The target is a plasmid stabilization system protein from Geotalea uraniireducens: MNKSMKIRFFPSAEAELQDAVNYFNSQCEGLGFEFAAEIQRTIERIISNPEAWTKLSVYCHRCRTKRFPHAVIYYIENNLLFVVSIMHMKREPNSWRTYLPPHKQ

The starting binder is a 77-residue minibinder: MKDSEESEKKAEKLVKEFLKYLEKNFPGVNLEKIAKRLKSYIKLYGYMPKDSATFEKIVKEALESFLKLIEYEAKKR

Predicted complex (target, then binder):
Amino acid sequence: MNKSMKIRFFPSAEAELQDAVNYFNSQCEGLGFEFAAEIQRTIERIISNPEAWTKLSVYCHRCRTKRFPHAVIYYIENNLLFVVSIMHMKREPNSWRTYLPPHKQ
Amino acid sequence: MKDSEESEKKAEKLVKEFLKYLEKNFPGVNLEKIAKRLKSYIKLYGYMPKDSATFEKIVKEALESFLKLIEYEAKKR
């Protein structure tokens, strides 16, 4: 627990993470854990340069994983990194917006 | 609150014991790679606040899954 940016998951992102981990483990033993590790590495890339990644709206950005067809949708507020969605890139591009209050969509 | 520090220490101890077990029972295993994956997994789930028992369960389930994979690979040779 350091002075680094604090990370918070939306319930939607937490559910999406668990669903993906379960799916990949069902396809190949251990693959879901590789997926989770890749999500952690993606979060580390975000923390390292929070503004470097594709801007989707006034608040939200997208940072893609390197090994999976997924991206982390996030925004930053008051030194908190909010993970809004862990989204498969083939899903409806705006599906994550429903997780946010109207003023942040 | 000291729960998150206690949870991290307990998770670290579980991982150390697991790696010692692997070293003794599966000598061909890449312990460094496994340790890295476990560290990343634990850090990720640490972002989603849970009580200490739930966090420990999550860690133990991950260890069981890694063990199953390692045992499977050892038998399928």
């Amino acid at each position: 627990m350091n002075k680094s940016m604090k990370i918070r998951f939306f319930p939607s992102a937490e559910a999406e993470l668990q669903d993906a981990v379960n799916y990949f483990n069902s396809q190949c033993e251990g693959l879901g854990f590789e997926f989770a590790a890749e999500i952690q590495r993606t979060i580390e890339r975000i923390i390292s340069n929070p503004e470097a990644w594709t801007k989707l709206s006034v608040y939200c950005h997208r940072c893609r994983t390197k090994r999976f067809p997924h991206a982390v949708i996030y925004y930053i507020e008051n030194n908190l990194l909010f993970v809004v969605s862990i989204m498969h890139m083939k899903r409806e591009p705006n599906s994550w917006r429903t997780y946010l209050p109207p003023h942040k969509q | 609150m000291k729960d998150s520090e206690e949870s991290e220490k307990k998770a670290e101890k579980l991982v150390k014991e697991f790696l010692k077990y692997l070293e003794k029972n599966f000598p061909g295993v890449n312990l460094e790679k496994i340790a890295k994956r476990l560290k990343s997994y634990i850090k990720l789930y640490g972002y989603m606040p849970k009580d200490s028992a739930t966090f420990e369960k999550i860690v133990k389930e991950a260890l069981e899954s890694f063990l199953k994979l390692i045992e499977y690979e050892a038998k399928k040779r």

The site lies mostly on the target's helices. Ile7 and Phe9, both on strands, form a hydrophobic patch with Leu17, Ala36, Ile39 and Ile43, bordered by polar Glu14, Gln18 and Gln40. Farther along are Phe33 and the acidic Glu29 and Glu34. The binder covers the patch with its second helix and the following loop, while its third helix lies against the target's Phe33 and Glu29.

All structures and outcomes here are computed predictions, untested by experiment.

## Mutant 1: positions 48, 65 and 66

With methionine 48 to isoleucine, serine 65 to methionine and phenylalanine 66 to methionine, predicted affinity stays about where it was. In the binder's loop, Ile48 keeps the target's Phe9 and Glu14 but loses Leu17. On helix 3, Met65 trades the target's Phe33 for Asn25 and Gly30, while Met66 stays on Phe33. These shifts may be minor or may cancel out. The starting design remains the current lead.

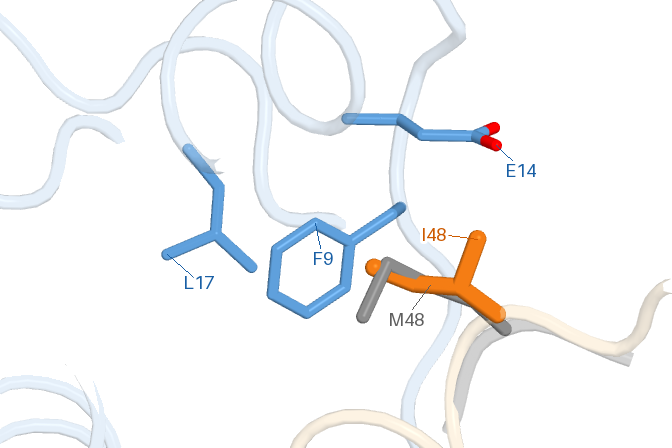
Methionine 48 to isoleucine near the target's Phe9, Glu14 and Leu17, with the old side chain gray, the new one orange and target residues blue. In every panel, a dashed line is a polar contact in that particular model; only those that persist from model to model count as bonds in the text.

## Mutant 2: positions 41, 47 and 69

Tyrosine 41 to serine, tyrosine 47 to phenylalanine and leucine 69 to valine give predicted binding far inferior to the current lead's. No reliable pose emerges, so only the old contacts offer clues. Serine probably cannot replace Tyr41's ring against the target's Phe33 and Ala36, and phenylalanine lacks the hydroxyl that likely makes Tyr47's hydrogen bond to the target's Gln40.

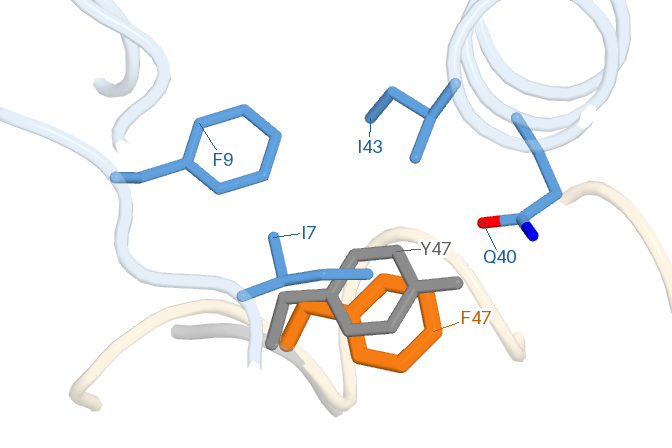
Tyrosine 47 to phenylalanine beside the target's Ile7, Phe9, Gln40 and Ile43.

## Mutant 3: positions 44 and 69

The prediction for leucine 44 to lysine with leucine 69 to aspartate is a large loss. The model cannot place this mutant confidently. Leu44 normally nestles among the target's Phe9, Leu17, Ala36, Ile39 and Gln40, where burying a charge should be costly. Aspartate at 69 could also repel the target's Glu29.

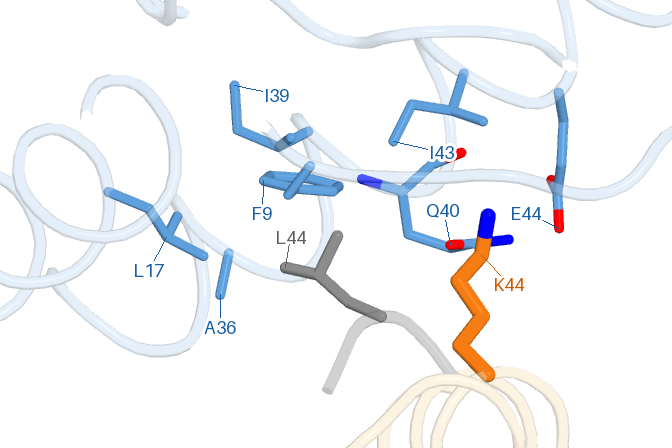
Leucine 44 to lysine, laid onto the earlier design's pose, near the target's Phe9, Leu17, Ala36, Ile39 and Gln40.

## Mutant 4: positions 37, 66 and 72

With arginine 37 to isoleucine, phenylalanine 66 to methionine and tyrosine 72 to arginine, predicted affinity rises. Arg37 on helix 2 made a salt bridge with the target's Glu34, but also sat near its positive Arg41 and Arg67. Ile37 removes that likely repulsion and packs against the target's Phe33, as does Met66. Arg72 forms a salt bridge with the target's Glu29, where tyrosine had no lasting contact. The credit cannot be divided, and all three substitutions enter the current lead.

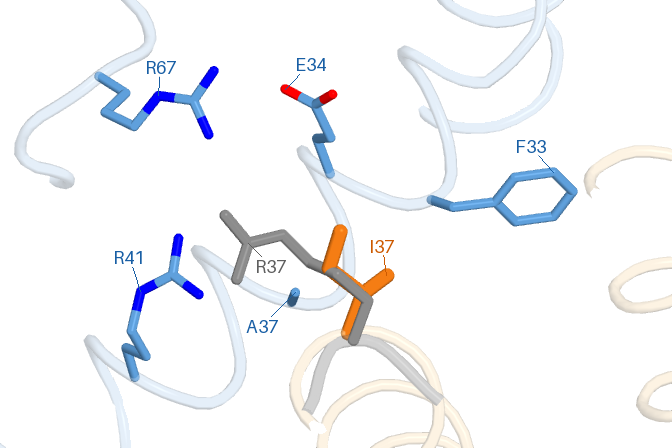
Arginine 37 to isoleucine near the target's Phe33, Glu34, Arg41 and Arg67.

## Mutant 5: positions 47, 48 and 50

Set against the current lead, tyrosine 47 to phenylalanine, methionine 48 to phenylalanine and lysine 50 to arginine are predicted to bind far worse. Phe48 keeps methionine's partners, but Phe47 loses the target's Ile43 and the hydrogen bond to Gln40. Arg50, though still positive, drops the salt bridge with the target's Glu14. Hydrophobic packing alone may not be enough here.

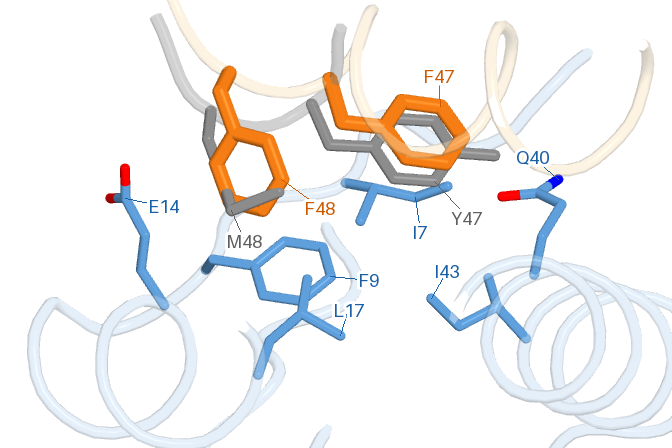
Tyrosine 47 and methionine 48, each to phenylalanine, with the target's Ile7, Phe9, Glu14, Leu17, Gln40 and Ile43.

## Mutant 6: positions 40, 47 and 69

Serine 40 to glycine, tyrosine 47 to threonine and leucine 69 to valine amount to a predicted loss. Gly40 only grazes the target's Ala37 and Gln40. Short Thr47 hardly reaches the target's Ile7 and Phe9 and makes no bond to Gln40, and the binder's Lys50 lets go of Glu14. Gains elsewhere, including Val69 packing against the target's Glu29 and Lys43 pairing with its Glu44, apparently cannot compensate.

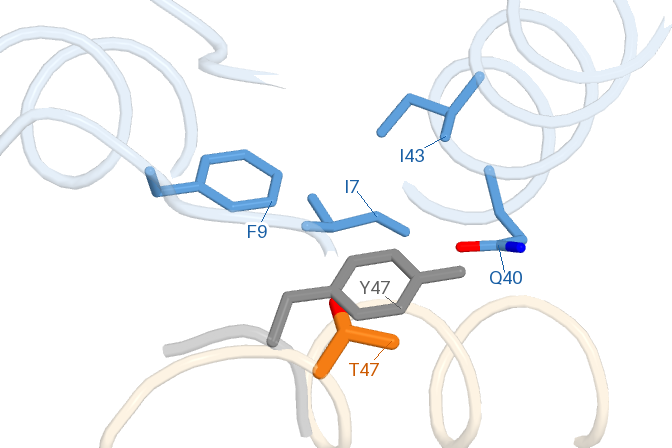
Tyrosine 47 to threonine beside the target's Ile7, Phe9, Gln40 and Ile43.

## Mutant 7: positions 44 and 48

With leucine 44 to tyrosine and methionine 48 to tyrosine, modelled affinity falls sharply. No dependable pose is found. Both original side chains rest on the target's Phe9 and Leu17, so two bulky rings with polar tips may overfill the space they share.

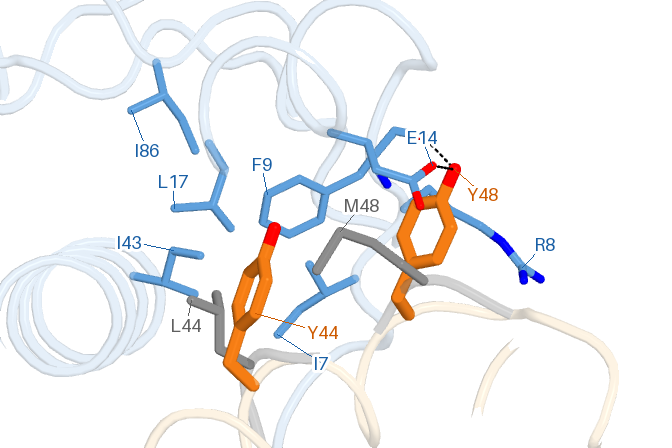
Leucine 44 and methionine 48, each to tyrosine, near the target's Ile7, Phe9, Leu17 and Ile43.

## Mutant 8: positions 61 and 62

Glutamate 61 to methionine with alanine 62 to valine is predicted to bind less well than the current lead. On helix 3, Met61 loses glutamate's light touch on the target's Phe33, while Val62 packs there as alanine did. The binder's Lys33 even gains a salt bridge with the target's Glu34. The contacts do not explain the decline.

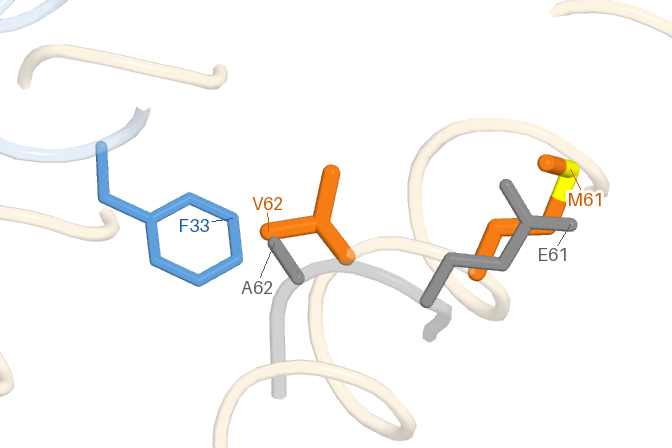
Alanine 62 to valine and glutamate 61 to methionine beside the target's Phe33.

## Mutant 9: positions 47 and 68

The computed result for tyrosine 47 to threonine with lysine 68 to arginine is a loss. Arg68 turns a glancing contact with the target's Glu29 into a salt bridge, and the binder's Lys43 pairs with Glu44. But Thr47 keeps only the target's Ile7, and the missing ring and hydrogen bond probably outweigh those gains.

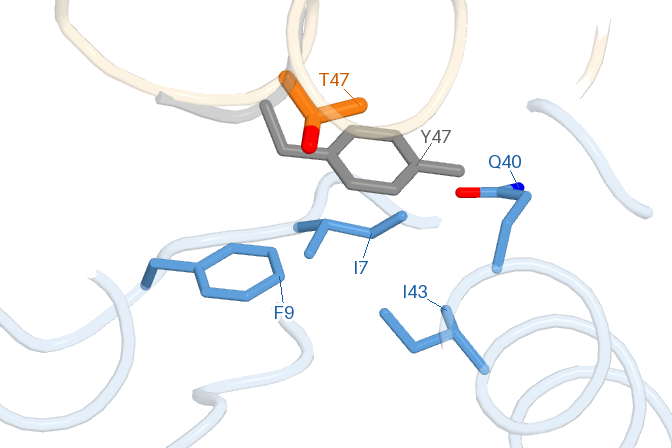
Tyrosine 47 to threonine with the target's Ile7, Phe9, Gln40 and Ile43.

## Mutant 10: positions 47 and 48

With tyrosine 47 to isoleucine and methionine 48 to valine, predicted affinity drops steeply. The binder's placement becomes uncertain. Both replacements are hydrophobic, but they are shorter and branch near the backbone, so they probably cannot cover the target's Ile7, Phe9 and Leu17 as the originals do.

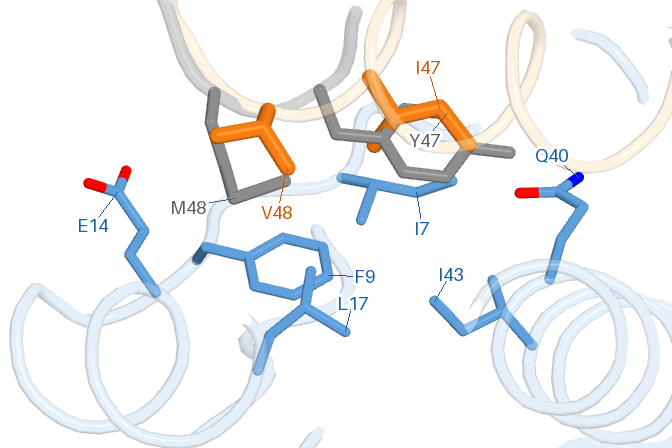
Tyrosine 47 to isoleucine and methionine 48 to valine near the target's Ile7, Phe9, Leu17 and Gln40.

## Mutant 11: positions 40, 66 and 68

Serine 40 to glycine, methionine 66 to histidine and lysine 68 to arginine give predicted binding superior to the current lead's. Gly40 loosens contact with the target's Ala37 and Gln40, while His66 stays against Phe33. Arg68 forms a salt bridge with the target's Glu29, which also gains a hydrogen bond from the binder's Ser65, and Ile37 now reaches the target's Glu34 too.

The polar network around Glu29 is a plausible reason, though no substitution is isolated. Gly40 and Arg68 each appeared earlier alongside Thr47, which suggests threonine was the liability there. All three substitutions join the current lead.

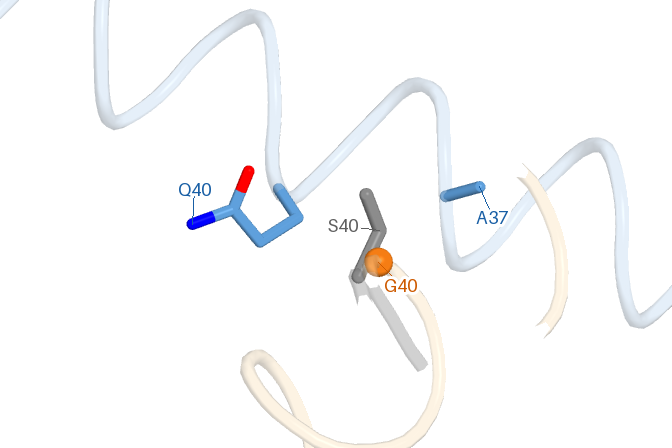
Serine 40 to glycine opposite the target's Ala37 and Gln40.

## Mutant 12: positions 40, 65 and 68

The prediction for glycine 40 to alanine, serine 65 to glutamine and arginine 68 to phenylalanine is weaker binding. Ala40 restores packing against the target's Ala37 and Gln40, though Ile37 slips off Glu34. Gln65 keeps the target's Phe33 but loses the hydrogen bond to Glu29, and uncharged Phe68 merely brushes that glutamate. Leaving the acid with fewer partners is the likeliest cost.

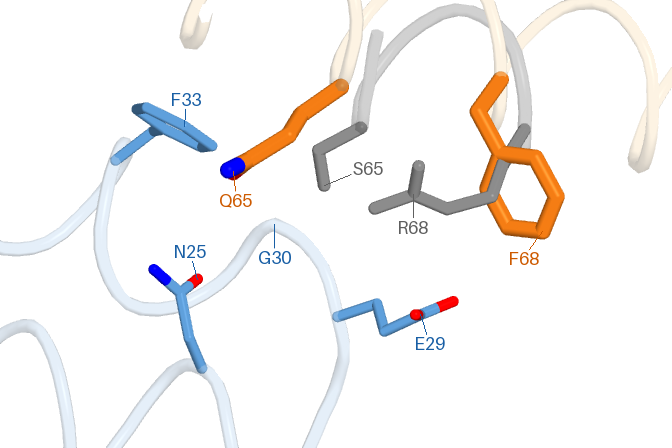
Serine 65 to glutamine and arginine 68 to phenylalanine near the target's Glu29 and Phe33.

## Mutant 13: positions 62, 68 and 72

With alanine 62 to methionine, arginine 68 to tyrosine and arginine 72 to glutamine, computed affinity falls a long way. There is no trustworthy pose to inspect. The arginines that paired with the target's Glu29 are gone, and methionine may crowd its Phe33. Valine at 62 also accompanied a decline, hinting at limited room.

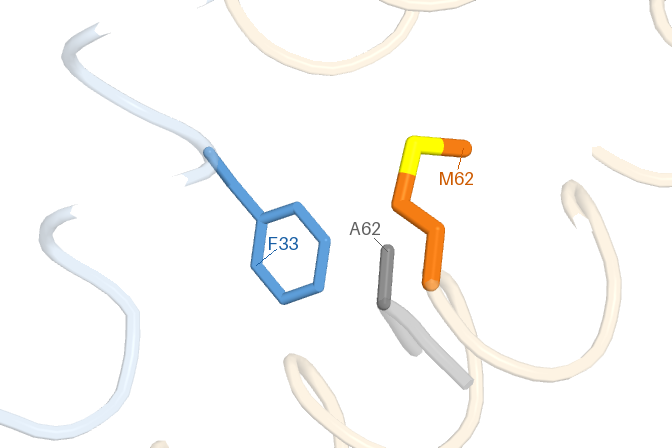
Alanine 62 to methionine beside the target's Phe33.

## Mutant 14: positions 47, 68 and 69

Compared with the current lead, tyrosine 47 to phenylalanine, arginine 68 to glutamine and leucine 69 to histidine are predicted to bind much more weakly. The model settles on no clear pose. Removing the hydroxyl near the target's Gln40, while altering the charge and packing at its Glu29, may loosen both ends of the interface.

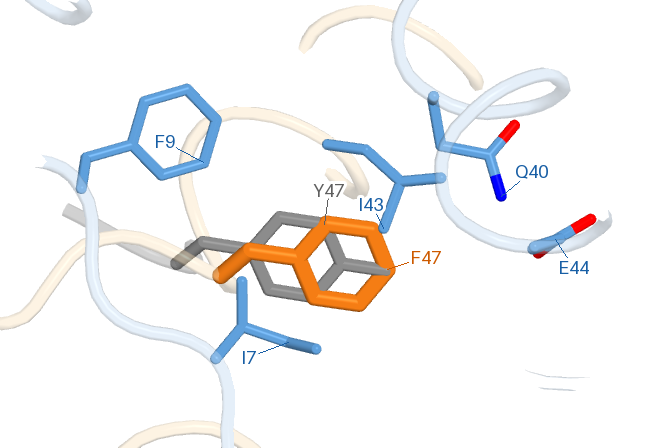
Tyrosine 47 to phenylalanine near the target's Ile7, Phe9, Gln40 and Ile43.

## Mutant 15: positions 47 and 68

Tyrosine 47 to leucine with arginine 68 to threonine comes out as a predicted loss. Leu47 holds the target's Ile7 and Phe9 but gives up Gln40 and Ile43. Thr68 scarcely meets the target's Glu29, and Ser65's hydrogen bond to it disappears too. The lost polar contacts in either region could be responsible.

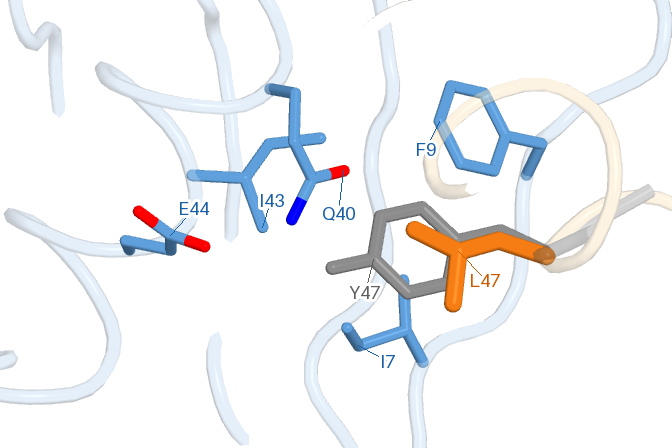
Tyrosine 47 to leucine near the target's Ile7, Phe9, Gln40 and Ile43.

## Mutant 16: positions 32 and 58

With glutamate 32 to lysine and isoleucine 58 to lysine, predicted affinity increases. On helix 3, Ile58 had no persistent target contact, whereas long, flexible Lys58 hydrogen bonds to the target's Gln18. Position 32 on helix 2 has no stable contact before or after. The new bond is the visible explanation, though added positive charge may also suit the site's glutamates. Both substitutions pass into the current lead.

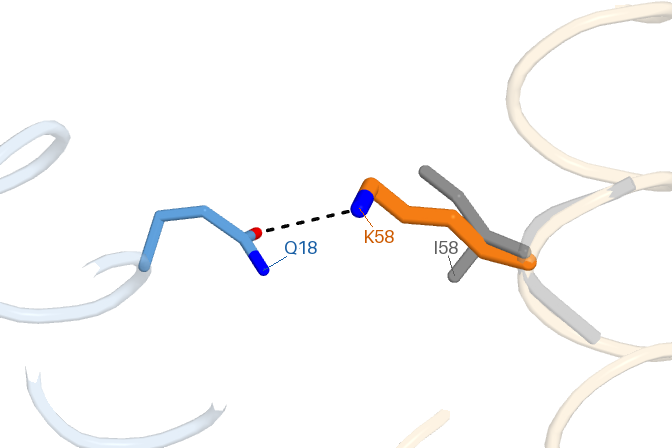
Isoleucine 58 to lysine beside the target's Gln18.

## Mutant 17: positions 41 and 72

Tyrosine 41 to arginine with arginine 72 to glutamine has predicted binding far below the current lead's. The binder cannot be positioned with confidence. Arginine puts a charge where tyrosine covered the target's nonpolar Phe33 and Ala36, and glutamine cannot keep the salt bridge with Glu29. Either could be to blame.

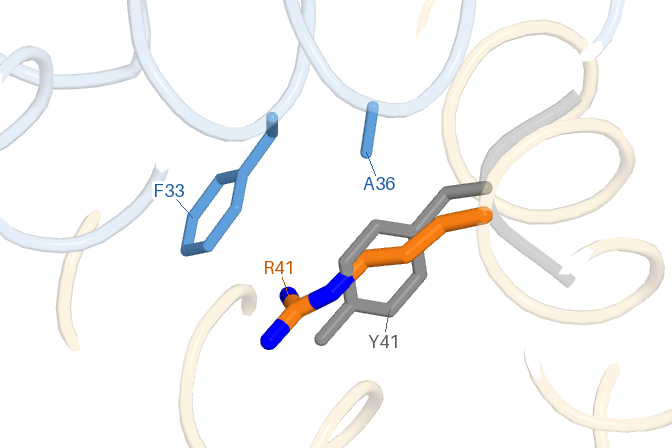
Tyrosine 41 to arginine against the target's Phe33 and Ala36.

## What the target wants

The best design overall is mutant 16: MKDSEESEKKAEKLVKEFLKYLEKNFPGVNLKKIAKILKGYIKLYGYMPKDSATFEKKVKEALESHLRLIEREAKKR

It differs from the start by Lys32, Ile37, Gly40, Lys58, His66, Arg68 and Arg72. It is predicted to bind far better, with a confidently modelled interface.

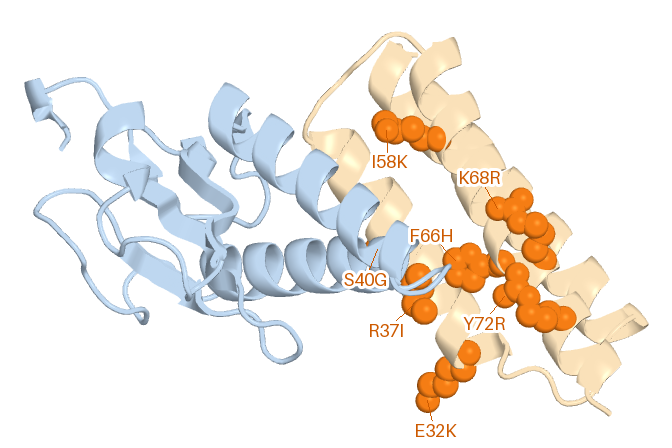
The final complex, with the target pale blue, the binder pale orange and side chains that differ from the start as orange spheres.

Because substitutions always came in groups, preferences at single positions are inferences. On the hydrophobic patch, the predictions favor the binder's Leu44, a flexible nonpolar residue like Met48, and Tyr47, which combines a ring for packing with a hydrogen bond to the target's Gln40. Every mutant replacing Tyr47 fares worse. Around the target's Phe33, they favor the binder's aromatic Tyr41, nonpolar Ile37 and small Ala62, with more latitude at 66.

At the edges, the predictions favor polar partners: the binder's Arg68, Arg72 and Ser65 for the target's Glu29, Lys50 for its Glu14, and Tyr45 and Lys58 for its Gln18. They argue against charge or bulky rings at binder position 44, extra size at 62, giving up either tyrosine at 41 or 47, and stripping positive charge from around the target's Glu29.